# Designing an antibody against a bacterial DUF2835 family protein

The DUF2835 family target sequence: MKEFEFSLKIKPDAWLEYYRSPQSTVVATTVHGKRVRFSARHLVPHVTRDGILGTFVLTIDYNNDFVSLMRKR

The starting antibody Fv, numbered sequentially along each chain: VH: EVQLLESGGGLVQPGGSLRLSCAASGLNDILDEYTWVRQAPGKGLEWVSGIIELGGMTYYADSVKGRFTISRDNSKNTLYLQMNSLRAEDTAVYYCAKISLRDDIRVYWGQGTLVTVSS VL: DIQMTQSPSSLSASVGDRVTITCRSSQGISKYLAWYQQKPEKAPQSLIYAASNLHSGVPSRFSGSGSGTDFTLTISNLQPEDFATYYCQQVTLGPQTFGGGTKVEIK

The predicted pose of the binder on its target:
Amino acid sequence: MKEFEFSLKIKPDAWLEYYRSPQSTVVATTVHGKRVRFSARHLVPHVTRDGILGTFVLTIDYNNDFVSLMRKR
Amino acid sequence: EVQLLESGGGLVQPGGSLRLSCAASGLNDILDEYTWVRQAPGKGLEWVSGIIELGGMTYYADSVKGRFTISRDNSKNTLYLQMNSLRAEDTAVYYCAKISLRDDIRVYWGQGTLVTVSS
Amino acid sequence: DIQMTQSPSSLSASVGDRVTITCRSSQGISKYLAWYQQKPEKAPQSLIYAASNLHSGVPSRFSGSGSGTDFTLTISNLQPEDFATYYCQQVTLGPQTFGGGTKVEIK
């Protein structure tokens, strides 16, 4: 399993614009400077009235398939 | 379970107005979207309007823009469709529907209310 | 607006048959597609959400597949209660268009 930690700050209207496109992806920069790309659909469980705000850990398997996206804080 | 019940349909003359209501059960979620869908006699389903709580966004089919207004009263868990300047082609059964984005975009339907626009 | 092209518009089948109904969107909609069943003078009922997931209480002889622009509803072992009209709907944010419907009739 590979894990990537990053912070996101996406306002509600900005997130809706990303999610409006069925092929929308999010590009996040990890704490180590790497860029990771994943589907915006994986952020749906984490949306609040403030949009997406927090630190997350993306887990992928060794085939780079999505495993989980969990809020750290 | 999600339950939706429409009311307010009836007979109205062309140019008239009518307000439809949809009482919803269950908890509100900021990602819920509520829609109105209509079906003219013998015809297919036509999306009319939608409202999503996050961002306060509303959407309308071109055929109803400027004449219909969707709104929601969160304290009563009730969806409304204000229909003005009604035309004969607005004659249909009107359904409300709930789209639960957090439940992987699951859709729940109401029972429908008939609107007849006739002289 | 995203156009939904549903085919066929009607078909005739016998009990026990396998039937396939297709929907094509004019642009990519990921998996944001629902399938509905409607019997005469009744409200639509949800069959499939997110292109492939069975709605609660829907028999397993119904299945959905597809992603992007091409979507399929399959009914295996068609039963008498399955003779109805079927609709797809794209459920992206914004205007949420339906396919034209497919009437499944007794042969």

Every structure here, and every gain, loss or tie in binding, is a computed estimate rather than a measurement.

## The heavy-chain loops and CDR-L3

After heavy-chain Arg102Gly + light-chain Thr92Val, in CDR-H3 and CDR-L3, how well is the antibody expected to bind? The starting design has no reliable pose, so neither original residue has known contacts. The variant is predicted to bind less well than before. Its placement is also uncertain, leaving the decline unexplained.

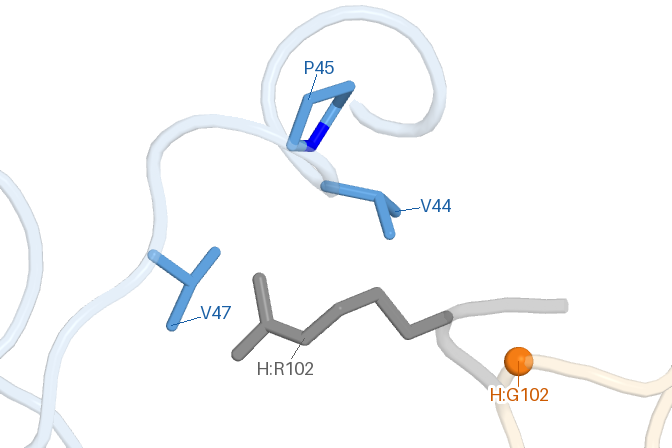
Heavy-chain Arg102Gly near target Val44, Pro45 and Val47, with the old side chain gray, the new one orange and the target blue. Throughout, dashed lines are the polar contacts of just the one model drawn; the text follows the consensus of the predictions, so the two can differ.

Would heavy-chain Leu54Val + Gly55Ser, at two CDR-H2 positions without established partners, be worth adopting? Not especially, as predicted binding barely changes. A shorter hydrophobic side chain and an added hydroxyl leave the pose unresolved.

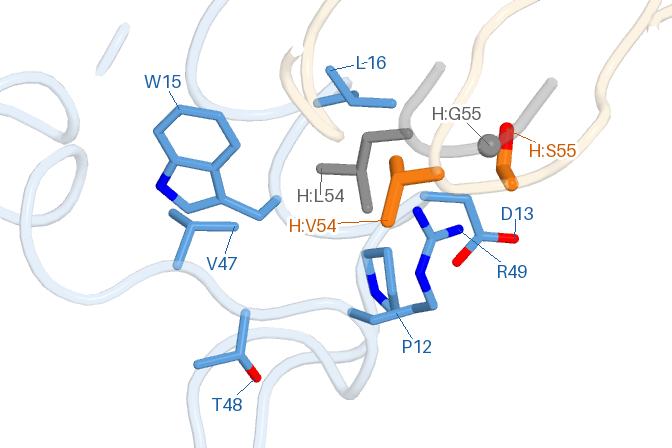
Heavy-chain Leu54Val + Gly55Ser near target Pro12, Trp15, Leu16 and Arg49.

Would you keep or drop heavy-chain Ile52Leu + Glu53Lys, just before them in the same unplaced loop? Drop it, since predicted binding suffers. Reversing the charge at 53 is the more drastic change, but no dependable contacts confirm it as the cause.

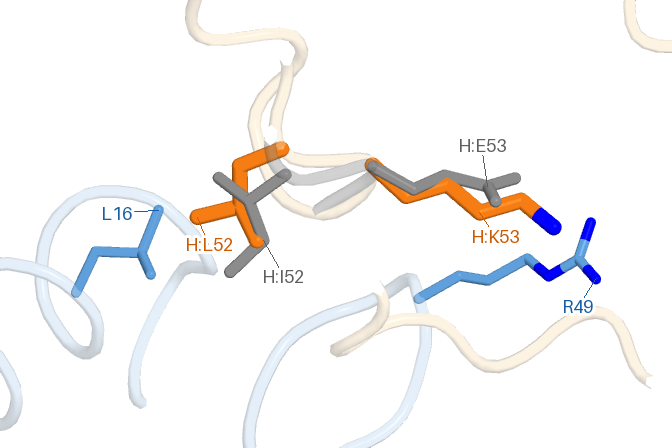
Heavy-chain Ile52Leu + Glu53Lys near target Leu16 and Arg49.

Does heavy-chain Leu54Arg + Gly55Ala, again in CDR-H2, gain or lose affinity against the starting design? It is predicted to lose. The pose stays uncertain, and either the new charge or the loss of glycine's flexibility could be responsible.

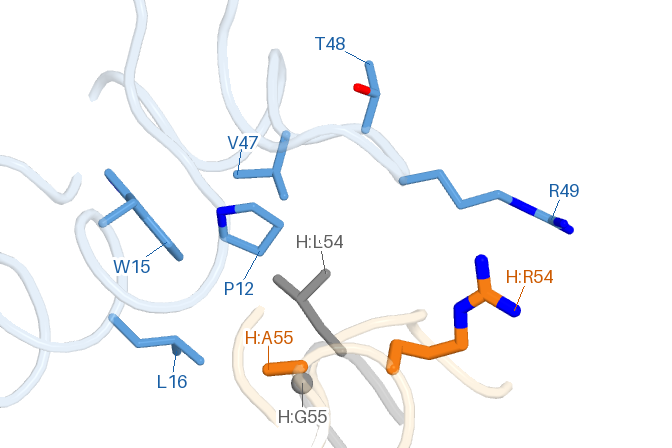
Heavy-chain Leu54Arg + Gly55Ala near target Trp15, Leu16 and Arg49.

## CDR-L1, CDR-L3 and their heavy-chain neighbors

Is light-chain Gly28Phe, at a CDR-L1 position with no known contacts, tolerated? Yes, with predicted affinity about unchanged. The added ring does not settle the antibody onto a site.

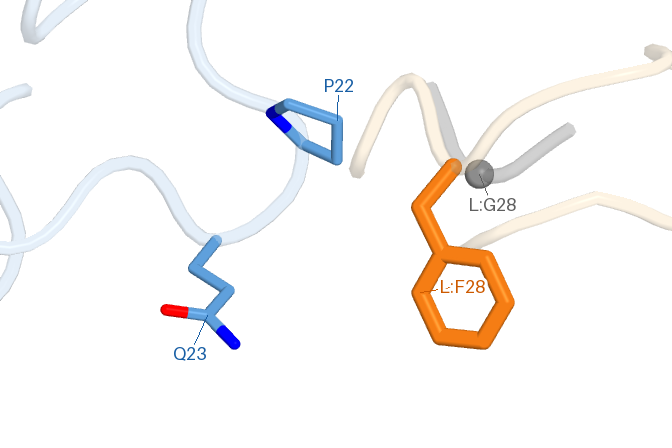
Light-chain Gly28Phe near target Pro22 and Gln23.

How does binding fare after heavy-chain Leu54Pro + light-chain Leu93Arg, replacing unplaced leucines in CDR-H2 and CDR-L3? It is predicted to be weaker. Proline restricts the backbone and arginine adds charge, but there is no trustworthy pose to show which matters.

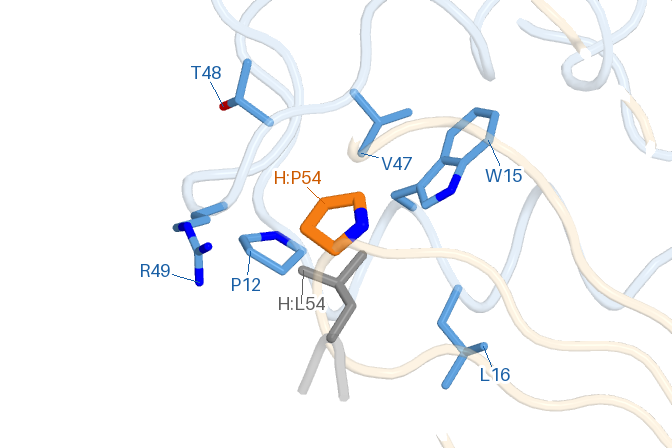
Heavy-chain Leu54Pro near target Pro12, Trp15 and Leu16.

Would heavy-chain Leu31Pro + light-chain Leu93Phe be worth keeping? These leucines, in CDR-H1 and CDR-L3, also lack assigned partners. No, predicted binding declines, and no clear contacts emerge to explain it.

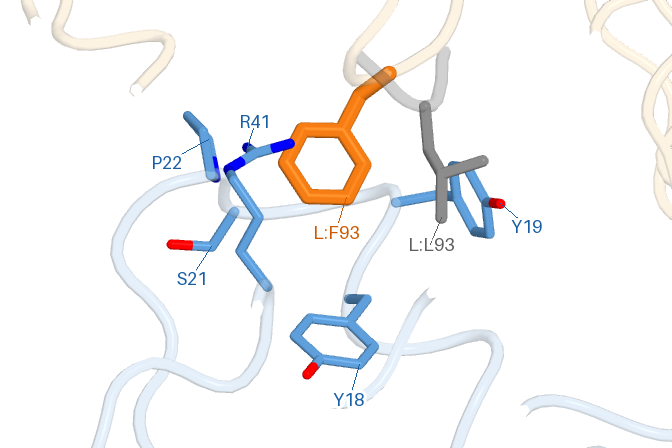
Light-chain Leu93Phe near target Tyr18, Tyr19 and Arg41, with the old binder laid onto the new pose.

## CDR-H3

Would you keep or drop heavy-chain Leu101Ile, where the leucine's contacts are unknown? Either would do, as predicted binding hardly shifts. The side chains differ only in branching, and the pose remains uncertain.

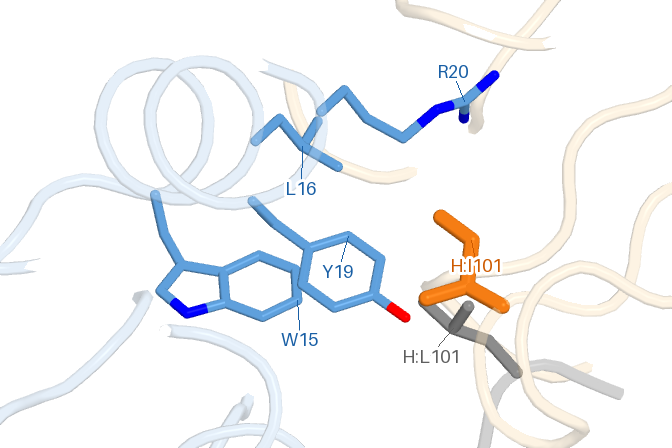
Heavy-chain Leu101Ile near target Trp15, Leu16, Tyr19 and Arg20.

Does heavy-chain Leu101Glu + light-chain Leu93Phe, replacing two leucines already tested, raise or lower affinity? The prediction is lower. No reliable pose appears. Both designs containing Phe93 fare worse, though neither tests it alone.

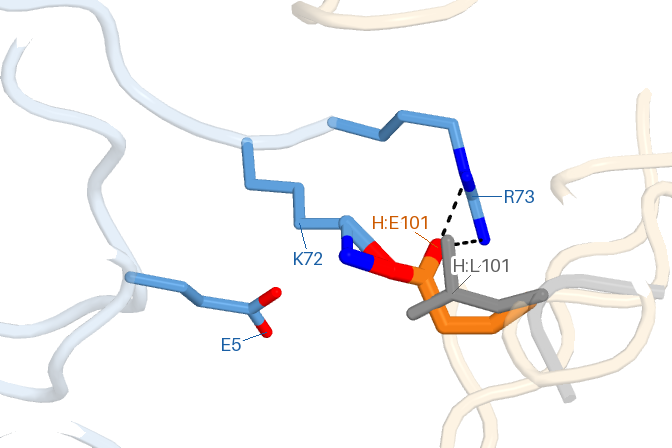
Heavy-chain Leu101Glu near target Glu5, Lys72 and Arg73, with the old binder laid onto the new pose.

Is heavy-chain Arg102Ser, at a position still without defined partners, tolerated? No, affinity is predicted to fall. There are no firm contacts to inspect, but this lone change suggests that arginine's reach or charge is useful.

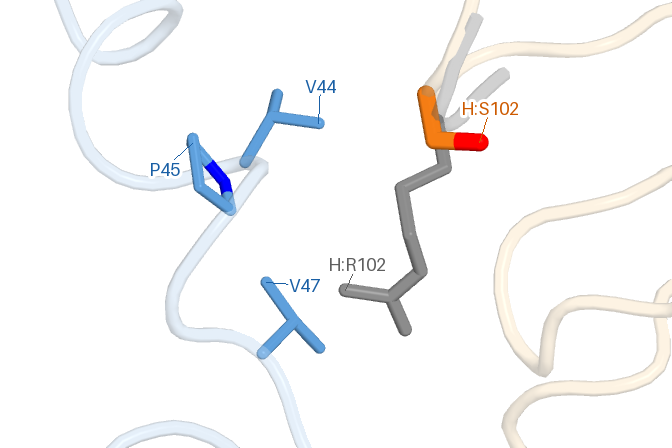
Heavy-chain Arg102Ser near target Val44, Pro45 and Val47.

## CDR-L1 and CDR-H1

After light-chain Ser30Asp, replacing a CDR-L1 serine with no established contacts, how well is the antibody expected to bind? Better than before, by the prediction, and this becomes the best design so far. A credible pose appears, with Asp30 forming a salt bridge to target Arg41. Pairing with that positive charge, which neutral serine cannot do, plausibly helps anchor the antibody.

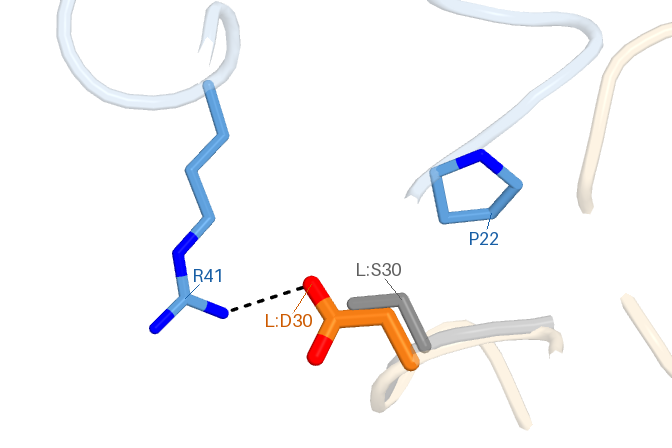
Light-chain Ser30Asp near target Pro22 and Arg41.

Would adding heavy-chain Ile30Trp be worthwhile? This CDR-H1 isoleucine rests against target Val47, Thr48 and Arg49. No, predicted binding declines. The pose becomes uncertain again, perhaps because tryptophan is too bulky to lie against that target loop.

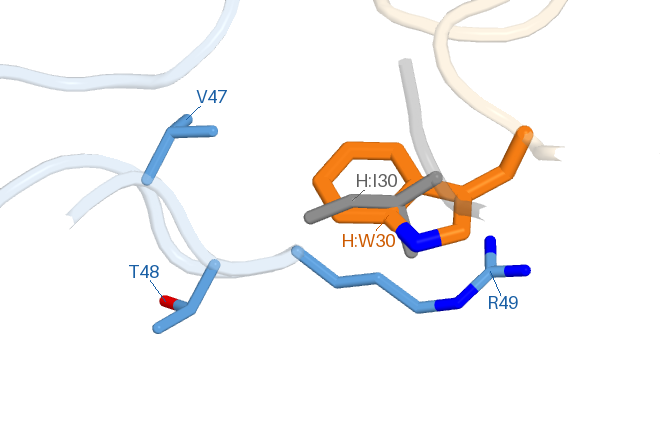
Heavy-chain Ile30Trp near target Val47, Thr48 and Arg49.

Would you keep or drop light-chain Tyr32Met + Thr92Ile? Tyr32 in CDR-L1 only grazes target Arg41, while Thr92 in CDR-L3 lies against target Pro22. Keep it: predicted binding improves, making this the best design so far.

Met32 brushes target Tyr19 and Arg41, and Ile92 lightly meets those residues and Arg20. Light-chain Leu93 gains a backbone hydrogen bond to target Arg20, although the light-chain Asp30 salt bridge disappears. The nonpolar replacements may seat the light chain better around target Tyr19 and Arg20, but neither can be credited alone.

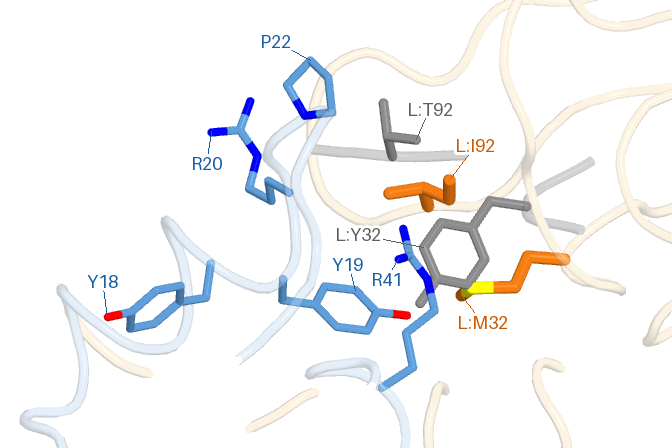
Light-chain Tyr32Met + Thr92Ile near target Tyr19, Arg20, Pro22 and Arg41.

## The heavy chain and the helix around target Leu16

Does heavy-chain Glu33Tyr + Met57Arg gain or lose affinity? Glu33 in CDR-H1 has no steady target contact, and Met57 in CDR-H2 just reaches target Leu16. It is predicted to gain, and both changes join the best design so far.

Arg57 forms salt bridges with target Asp13 and Glu17 and lies along Leu16, despite the like charge of target Arg20 nearby. Heavy-chain Leu54 gains packing against target Trp15, and the light-chain Asp30 salt bridge returns. Meanwhile, heavy-chain Ile30 and Leu101 lose their packing against target Val47 and Val44, respectively. Arginine's long stem and charged tip seem well suited to this partly hydrophobic, partly acidic helix. Tyr33 makes no steady contact, though it could help indirectly.

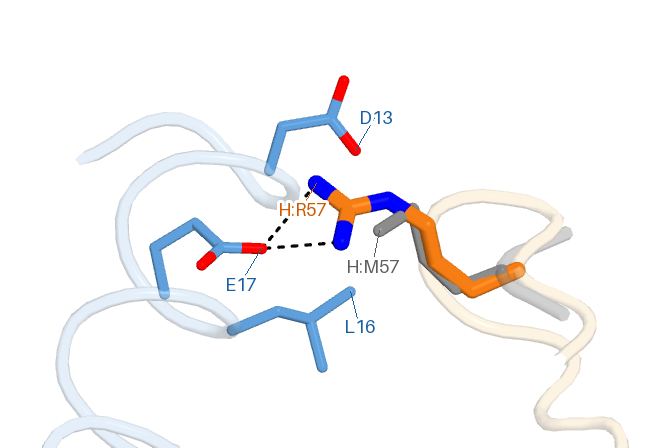
Heavy-chain Met57Arg near target Asp13, Leu16 and Glu17.

Is heavy-chain Leu54Val + Tyr59Pro tolerated in CDR-H2? Leu54 nestles among target Pro12, Trp15, Leu16 and Arg49, and Tyr59 leans on target Arg20. No, predicted affinity falls sharply.

Val54 retains only Pro12, Pro59 has no steady contact, and light-chain Leu93 loses its hydrogen bond to target Arg20. Heavy-chain Leu31 picks up target Val44, apparently too little compensation. Lost packing is a likely cause, but Val54 was part of a neutral pair in the starting design, so proline's effect on the backbone may matter considerably.

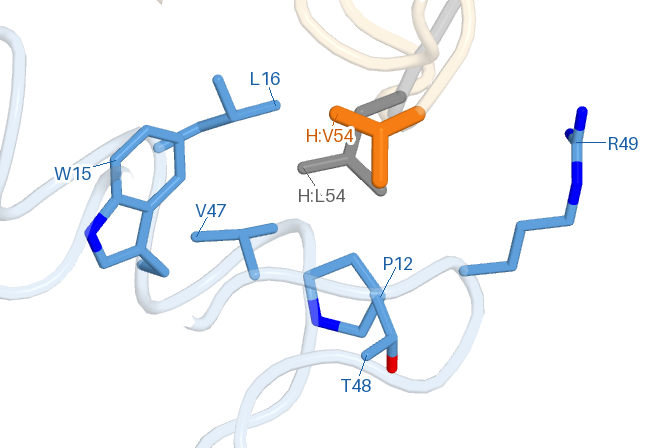
Heavy-chain Leu54Val near target Pro12, Trp15, Leu16 and Arg49.

## Around target Tyr19

After heavy-chain Leu101Ile + light-chain Asn53Ile, how well is the antibody expected to bind? Leu101 sits against target Tyr19, while Asn53 in CDR-L2 has no steady partner. Predicted binding is about the same as before, so neither change is carried forward. Ile101 keeps Tyr19 and adds target Val44, while Ile53 makes no lasting contact. As before, leucine and isoleucine seem interchangeable at 101.

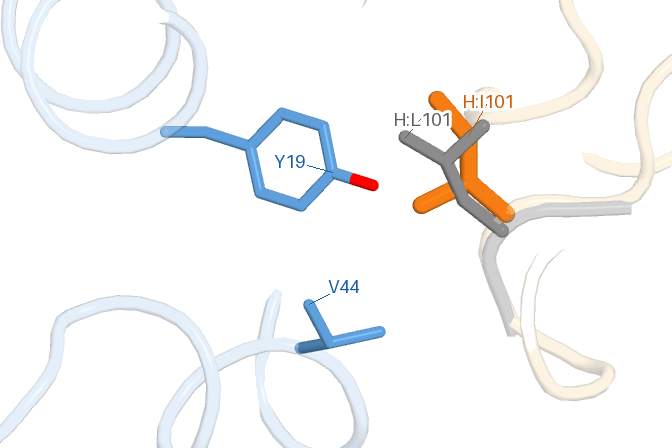
Heavy-chain Leu101Ile near target Tyr19 and Val44.

Would light-chain Met32Tyr + Pro95Thr be worth adopting? Met32 now packs against target Tyr19 and Arg41, and Pro95 in CDR-L3 skims target Arg20. No, predicted binding declines.

Tyr32 keeps only Arg41, Thr95 has no steady contact, and the light-chain Asp30 salt bridge is lost, though heavy-chain Ile30 regains target Val47. Flexible methionine may reach Tyr19 more easily, or proline may hold CDR-L3 in shape. Tyr32 coexisted with that salt bridge earlier, so it need not be what breaks it.

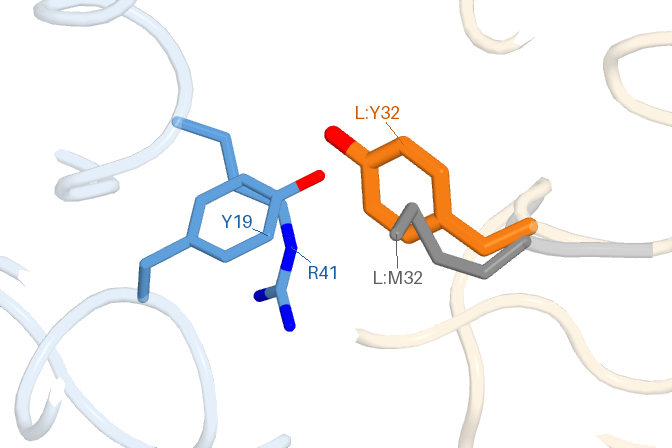
Light-chain Met32Tyr near target Tyr19 and Arg41.

## What this target wants

The best design overall carries heavy-chain Glu33Tyr + Met57Arg and light-chain Ser30Asp + Tyr32Met + Thr92Ile. It has a confidently modelled interface and is predicted to bind far better than the start.

Its sequence: VH: EVQLLESGGGLVQPGGSLRLSCAASGLNDILDYYTWVRQAPGKGLEWVSGIIELGGRTYYADSVKGRFTISRDNSKNTLYLQMNSLRAEDTAVYYCAKISLRDDIRVYWGQGTLVTVSS VL: DIQMTQSPSSLSASVGDRVTITCRSSQGIDKMLAWYQQKPEKAPQSLIYAASNLHSGVPSRFSGSGSGTDFTLTISNLQPEDFATYYCQQVILGPQTFGGGTKVEIK

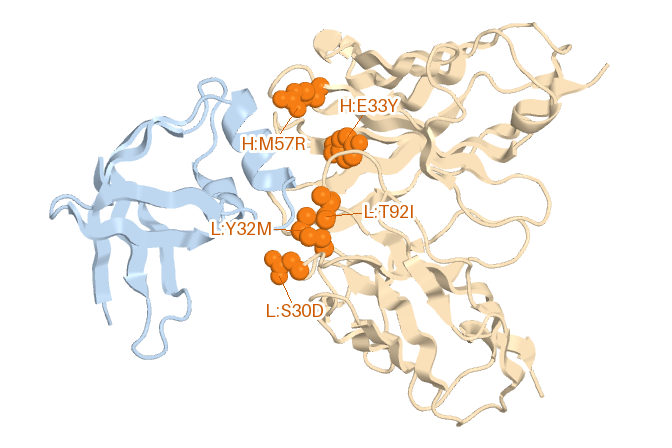
The final complex, with the target pale blue, the binder pale orange and the side chains that differ from the start as orange spheres.

The predictions favor matched charges around a hydrophobic patch. Light-chain Asp30 pairs with target Arg41, heavy-chain Glu53 with target Arg49, and heavy-chain Arg57 with target Asp13 and Glu17. Heavy-chain Arg102 hydrogen-bonds to the backbone of target Val44 and Val47, which may explain why designs that shorten it fare worse.

For packing, they favor medium-sized nonpolar side chains. On the heavy chain, Leu54 covers target Pro12, Trp15 and Leu16, Leu31 meets Trp15 and Val47, Ile30 meets Thr48 and Arg49, and leucine or isoleucine at 101 meets Tyr19. Light-chain Met32, Ile92 and Leu93 gather around target Tyr19 and Arg20, with the ring of heavy-chain Tyr59 also against Arg20.

The predictions argue most directly against tryptophan at heavy-chain 30 and serine at heavy-chain 102. On the weaker evidence of paired changes, they also disfavor new prolines in CDR-H1 or CDR-H2, lysine at heavy-chain 53, and charged replacements for the interface leucines.